# Nanobody substitutions against a GIY-YIG domain protein

The starting design was a nanobody (VHH) that used all three CDR loops to sit against a GIY-YIG domain-containing protein from Alteromonadales. All complexes described here were modeled, and the binding outcomes are predictions drawn from them, not measurements.

Target: MVTEPKNTRKWFVYIVETKFGHWYTGITTDVAKRLEAHSSGTGAKNLKGKGPLTLIFSHPVGDKSEASKLEWQIKKLSKTQKIQLVQSKGQSSNATIKSLMKLTTC

Starting nanobody: EVQLVESGGGLVQPGGSLRLSCAASGFTFSYNAMSWVRQAPGKGLEWIGRINVVGGTNYNPSLKSLVTISRDNSKNTLYLQMNSLRAEDTATYYCAKNSPKGGDIYGLDGLDYWGQGTTVTVSS

Folding the sequences together gives this model.
């Protein structure tokens, strides 16, 4: 099977660091391909010219709607809260992501 | 006050390995990217690499095969592992903190605090 069915395609939330140390949050179905697009200048305009980009965080979410809501919640976090999020991911903590996803259901 | 104290330098034979440590205090170590820089006698500063808050690393391409940067946030300590050392790796090695304000992460720009350095001599 070359591709997943449309309704089961998994979306990811991700955070990248620019060459200036700034963090940007986005969503995609293919993190590696999205980073390649950003680095080559065909991705998000606010990242153009800011490569090379370093992947800080990625996490599977679900459908696009769920990923978009989580993206919005992550963008509202303070820098300290984002650091705490990405560091808990390195220690196998799905619970933090699930808490943020619960906030998006309101 | 930010303090960075390097240790682990000394004399090592060519082909040998050495691990440098940098003890950090006066700031929240785990929330900051960190870098290593070196200076050979009579030469300019050479950026070695950087480690971010999640352990992602960026290296000077000319040194990538020789070095590994790691960190232990529970001990507020930055590490530089060096392997297959050569005479040209003789230098003073500096630990440095990256500025939260940003700056080019591939180089010396954006390094706001520096340690005193530890000297590594590679000689038979």
């Amino acid at each position: 099977m070359v591709t997943e069915p449309k309704n089961t395609r998994k979306w990811f939330v991700y955070i990248v660091e620019t060459k200036f140390g700034h963090w940007y949050t986005g969503i995609t179905t293919d993190v590696a391909k999205r980073l390649e697009a950003h680095s080559s200048g065909t991705g998000a305009k606010n990242l153009k010219g800011k490569g090379p980009l370093t992947l800080i965080f990625s996490h599977p979410v679900g459908d696009k709607s769920e990923a978009s809501k989580l993206e919005w919640q992550i963008k509202k976090l303070s820098k300290t809260q984002k650091i705490q999020l990405v560091q808990s991911k390195g220690q196998s903590s799905n619970a933090t992501i699930k808490s943020l996803m619960k906030l998006t259901t309101c | 006050e930010v303090q960075l104290v390097e240790s682990g330098g000394g004399l090592v034979q060519p082909g040998g390995s050495l691990r440098l440590s940098c003890a950090a205090s006066g700031f929240t170590f785990s929330y900051n990217a960190m870098s290593w820089v070196r200076q050979a006698p009579g030469k300019g500063l050479e950026w070695i690499g950087r480690i971010n808050v999640v352990g992602g690393t960026n290296y000077n391409p000319s040194l990538k095969s020789l070095v590994t940067i790691s960190r232990d946030n529970s001990k507020n300590t930055l590490y530089l592992q060096m392997n297959s050392l050569r005479a040209e790796d003789t230098a003073t090695y500096y630990c440095a903190k990256n500025s939260p304000k940003g700056g080019d992460i591939y180089g010396l720009d954006g390094l706001d605090y520096w340690g005193q350095g530890t000297t590594v001599t590679v000689s038979s």

Numbering is sequential along each chain. In CDR1, S30 made a backbone hydrogen bond to target Q87, and Y31 lay against the same helix. In CDR2, V53 rested on target W23 and V54 on target I56 and V86, while R50 paired with target E17 and N58 hydrogen-bonded to target T54. In CDR3, G103 and I105 bonded to the backbone of the target's K19–F20 loop, and Y106 met target P52.

Each trial was compared with its parent, the best design up to that point.

## Trial 1: V53Q/I105D

Binder V53 packed against target W23 and made a backbone hydrogen bond to Q87, while I105 lay along target K19. The pair was predicted to impair binding severely. No reliable pose emerged, but two polar replacements may have cost nonpolar packing.

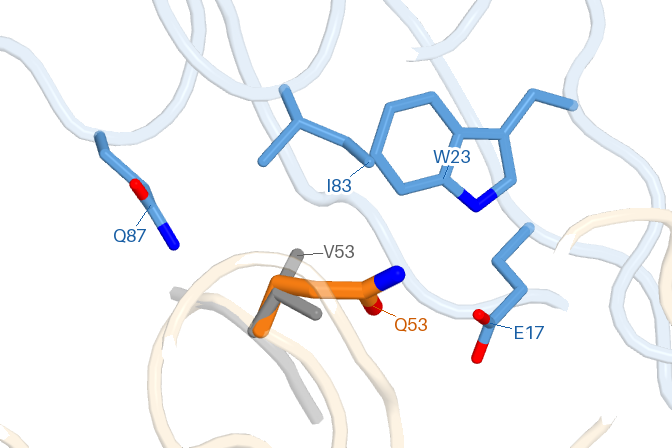
V53Q near target E17, W23, I83 and Q87, with the old side chain gray, the new one orange and target residues blue. Throughout, dashed lines are the polar contacts of just the one model drawn; only those that persist from model to model count as bonds in the text.

## Trial 2: Y31N/Y106G

Binder Y31 covered target T80 and I83 and hydrogen-bonded to Q84, and Y106 leaned on target P52. Replacing both was predicted to impair binding greatly. The variant could not be placed with confidence, plausibly because two separate patches each lost an aromatic ring.

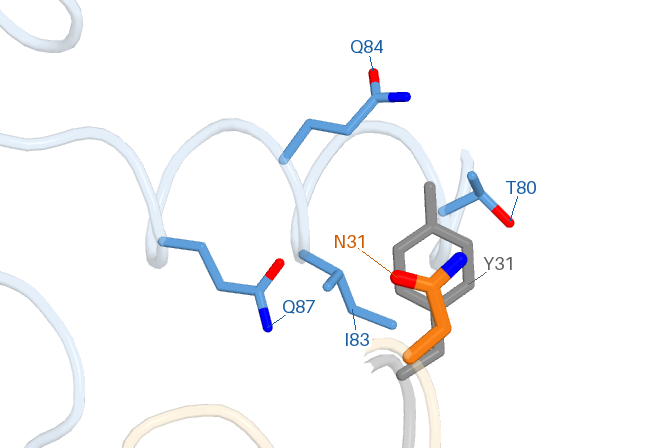
Y31N beside target T80, I83, Q84 and Q87.

## Trial 3: Y31W/N58D

This trial enlarged the ring facing target T80, I83 and Q84 and put an acid in place of N58, the partner of target T54. The prediction was impaired binding, with an uncertain pose. Tryptophan may have fitted the helix poorly, or aspartate may have been repelled by target E17.

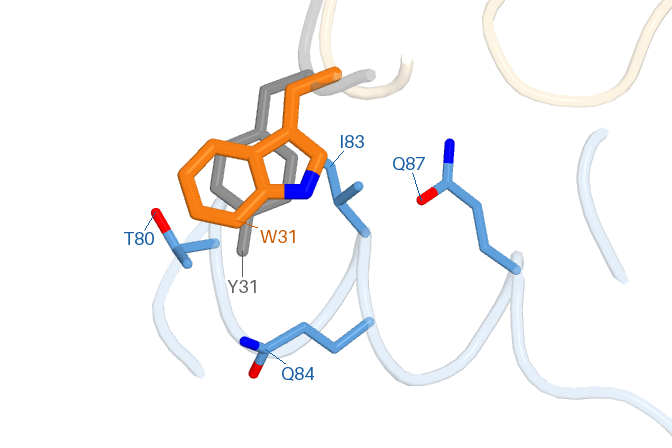
Y31W with target T80, I83, Q84 and Q87.

## Trial 4: Y31G/D104G

Glycine replaced both Y31, on the target helix, and CDR3's D104, which only grazed target K19 and F20. Predicted binding was heavily impaired. The new contacts were unresolved, though losing the tyrosine's packing seems the likelier cost.

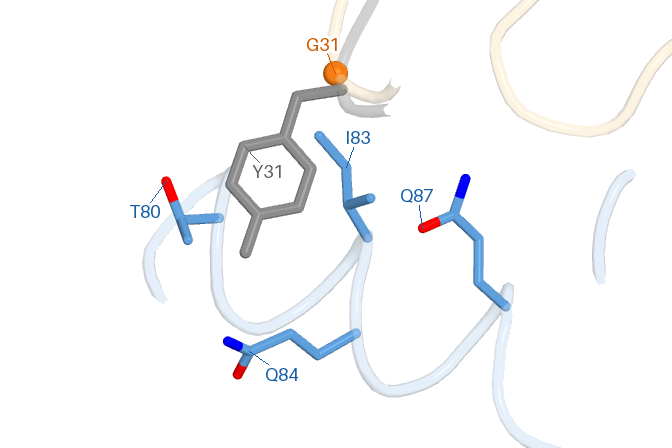
Y31G facing target T80, I83, Q84 and Q87.

## Trial 5: V53T/D104R

Binder V53 sat on target W23, and D104 at the fringe of target K19 and F20. These substitutions were predicted to impair binding and gave no dependable pose. Threonine keeps valine's shape but adds a hydroxyl that may not suit a nonpolar contact, and arginine may have been unfavorable near K19.

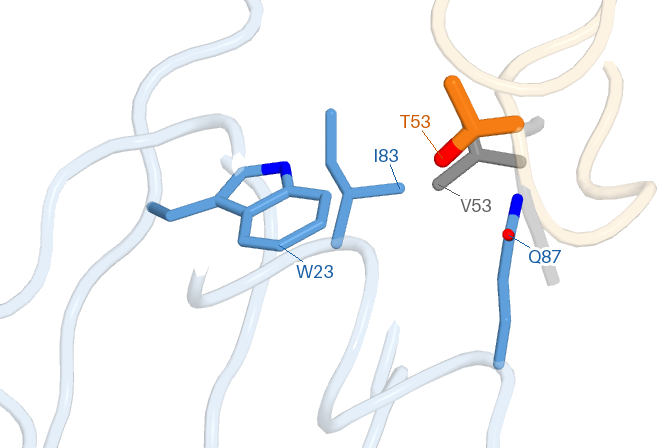
V53T among target W23, I83 and Q87.

## Trial 6: N52P/P100A

Binder N52 lightly brushed target E17, T54 and I56, whereas P100 had no lasting contact. Modeling predicted impaired binding and left the placement unclear. Such sparse contacts do not explain the result, although adding one proline and removing another could have reshaped CDR2 and CDR3.

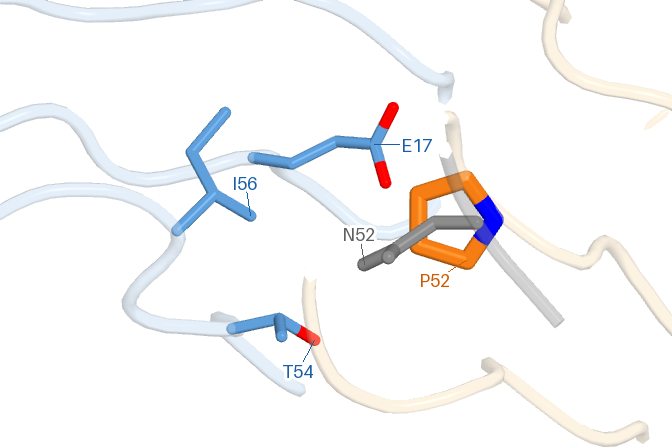
Binder N52P near target E17, T54 and I56.

## Trial 7: R50F/G103Y

Binder R50 formed a salt bridge with target E17, and G103 bonded backbone to backbone with target F20. Aromatic residues at both positions were predicted to impair binding. The pose was uncertain, but phenylalanine cannot pair with an acid, and tyrosine may have crowded the loop.

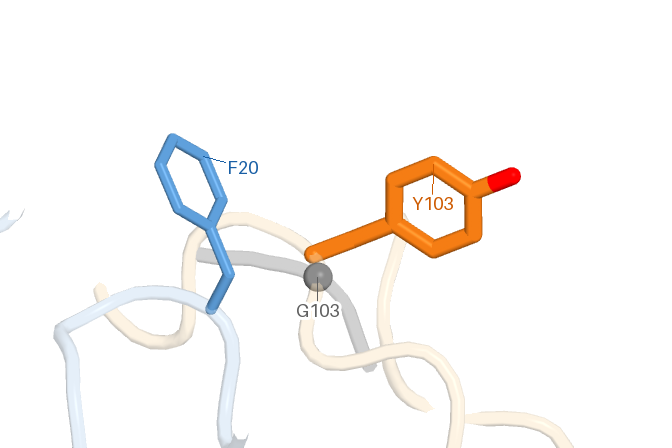
G103Y beside target F20, with the variant laid onto the parent's pose.

## Trial 8: G103E/D104W

Of these CDR3 neighbors, G103 held the backbone of target F20, and D104 scarcely reached K19 and F20. Binding was predicted to be impaired, and no clear pose formed. The added bulk perhaps kept the two backbones apart.

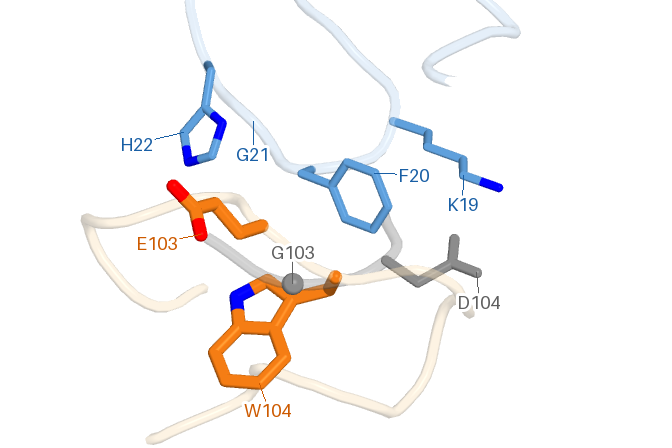
G103E/D104W overlaid on the parent's pose, with target K19, F20, G21 and H22.

## Trial 9: N58H/D104N

Binder N58 hydrogen-bonded to target T54, while D104 made only glancing contact with target K19 and F20. Together the substitutions were predicted to improve binding, and this variant replaced the starting design as the parent.

H58 kept the hydrogen bond and also packed against T54, while N104 stayed peripheral. The histidine ring probably added contact area without giving up polar bonding, though removing the charge at 104 may also have contributed.

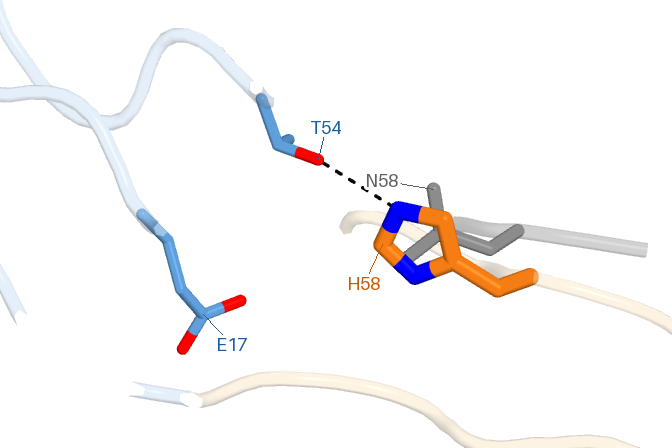
N58H next to target E17 and T54.

## Trial 10: R50N/G103F

This trial altered the binder's salt-bridge partner for target E17 and the glycine bonded to target F20. It was predicted to impair binding sharply, with no trustworthy pose. Asparagine is neutral and probably too short to stand in for arginine, and a ring at 103 may have distorted CDR3.

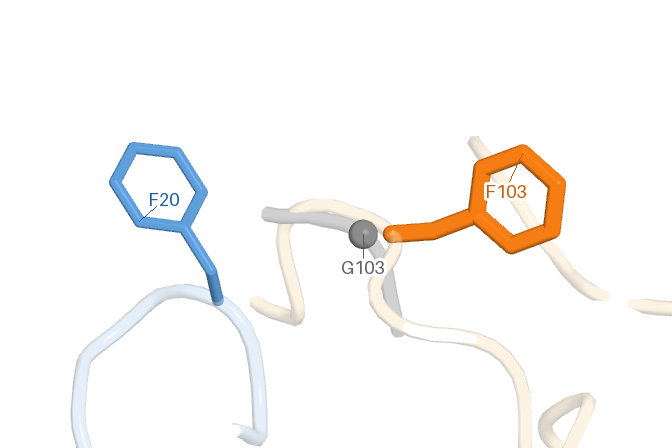
G103F alongside target F20.

## Trial 11: Y31D/G102R

Binder Y31 engaged target T80, I83 and Q84, and G102 skimmed target F20 and H22. A large impairment of binding was predicted. The pose was unresolved, but a small charged group would likely be a poor partner for nonpolar I83, and arginine may have restricted CDR3.

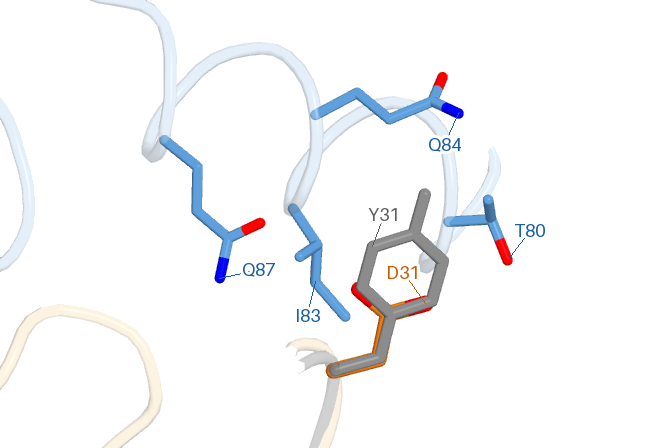
Y31D superposed on the parent's pose, near target T80, I83, Q84 and Q87.

## Trial 12: Y31Q/G103A

Glutamine replaced the tyrosine on the target helix, and alanine the glycine at target F20. The combination was predicted to impair binding strongly and could not be positioned reliably. Glutamine can hydrogen-bond but lacks a broad ring, and even a methyl group at 103 may have disfavored a backbone shape open to glycine.

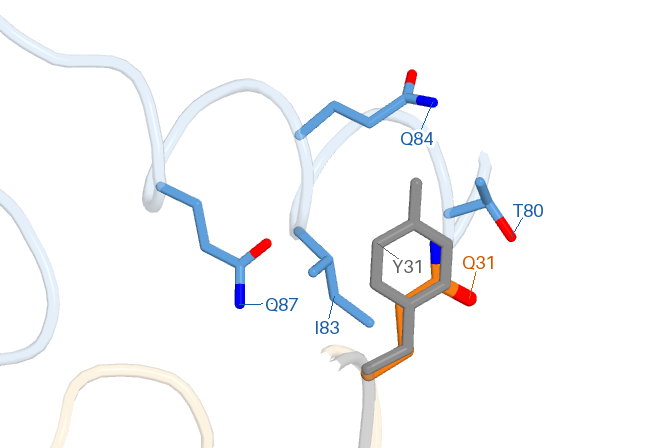
Y31Q laid onto the parent's pose, with target T80, I83, Q84 and Q87.

## Trial 13: Y31N/R50E

In the parent, Y31 contacted target T80, I83 and Q84, and R50 paired with target E17. Predicted binding was severely impaired, and the placement was doubtful. Glutamate presumably turned attraction to E17 into repulsion, on top of lost helix packing.

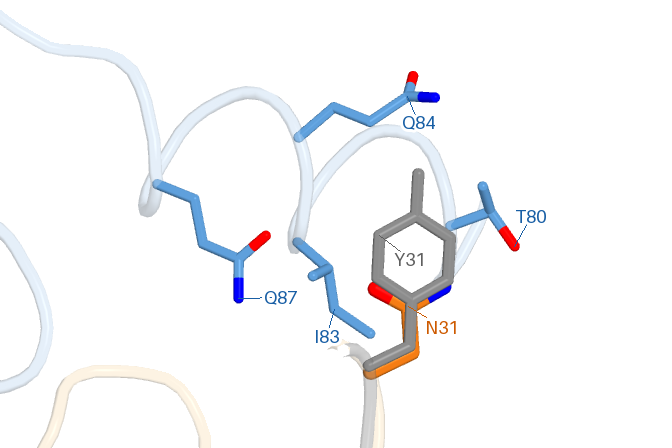
Y31N in the parent's pose, beside target T80, I83, Q84 and Q87.

## Trial 14: Y31I/G103A

Binder Y31 supplied packing and a hydrogen bond on the target helix, and G103 a backbone bond to target F20. This pair was predicted to impair binding greatly, leaving no credible pose. Hydrophobicity alone may be insufficient at 31, but G103A, shared with trial 12, could equally be responsible.

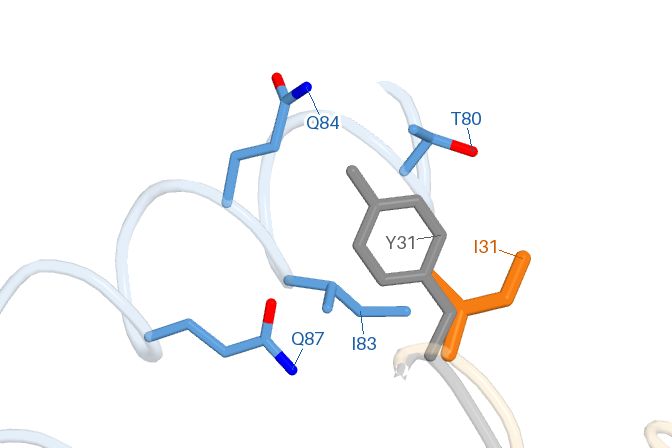
Y31I opposite target T80, I83, Q84 and Q87.

## Trial 15: G56I/I105Q

Binder G56 in CDR2 had no consistent target contact, while I105 packed against target K19 and bonded to its backbone. The substitutions were predicted to improve binding greatly, and both were carried into the new parent.

The binder's new I56 rested on target T54. Q105 kept the backbone bond and spread its packing across target K19, F20 and G21, although G103 lost its bond to F20. Isoleucine likely covered unused surface, and flexible glutamine may have followed the loop better than a branched side chain. Neither substitution was tested alone.

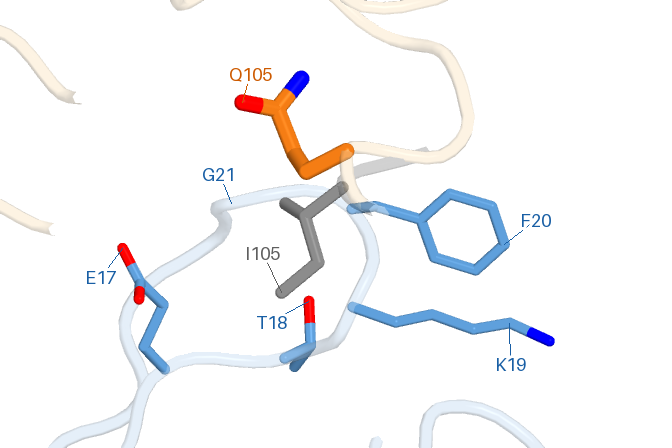
I105Q along target E17, T18, K19, F20 and G21.

## Trial 16: G103A/Y106R

In this parent, G103 only brushed target K19 and F20, and Y106 packed against target K19 and P52. The change was predicted to impair binding severely, so the parent was kept. No firm pose was obtained. Arginine may have traded ring packing for repulsion from K19, and glycine may still have mattered for loop shape.

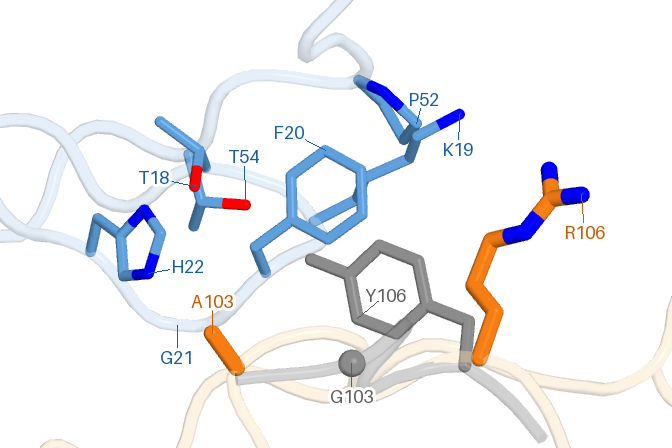
G103A/Y106R overlaid on the parent's pose, with target residues including K19, F20 and P52.

## The best design: G56I/N58H/D104N/I105Q

The top-ranked design combined the substitutions of trials 9 and 15 and was predicted to bind far better than the start. Its interface, modeled with moderate confidence, also included a hydrogen bond from binder N52 to target E17.

Final nanobody: EVQLVESGGGLVQPGGSLRLSCAASGFTFSYNAMSWVRQAPGKGLEWIGRINVVGITHYNPSLKSLVTISRDNSKNTLYLQMNSLRAEDTATYYCAKNSPKGGNQYGLDGLDYWGQGTTVTVSS

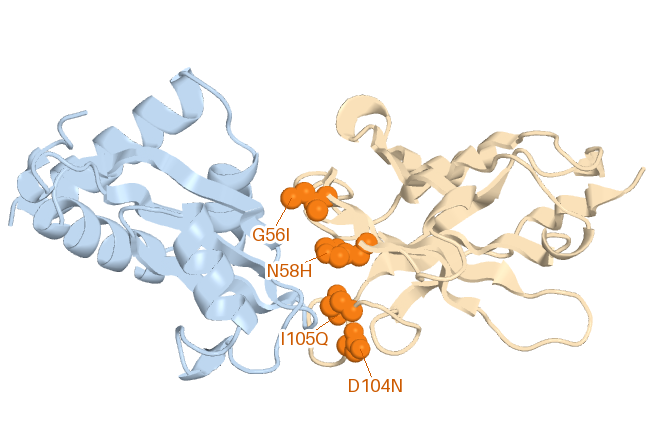
The whole final complex, with the target pale blue, the binder pale orange and the side chains of G56I/N58H/D104N/I105Q as orange spheres.

## What this target wants from a binder

Because substitutions came in pairs, preferences at single positions are inferences. On the target helix, the predictions favor tyrosine at binder position 31, combining a flat ring with a hydrogen bond. In CDR2, they favor positively charged R50 and polar N52 facing target E17, and small nonpolar side chains at 53 and 54 against target W23, I56 and V86. Target T54 was best served by binder I56 for packing and H58 for packing plus a hydrogen bond. Along the target's K19–G21 loop and P52, the favored CDR3 had glycine at 103, neutral asparagine at the peripheral 104, glutamine at 105 and tyrosine at 106.

The predictions argue against polar residues at binder position 53, proline at 52 and acids at 58 or 105. They also argue against replacing Y31, R50, G103 or Y106, since every variant that did so ranked below its parent.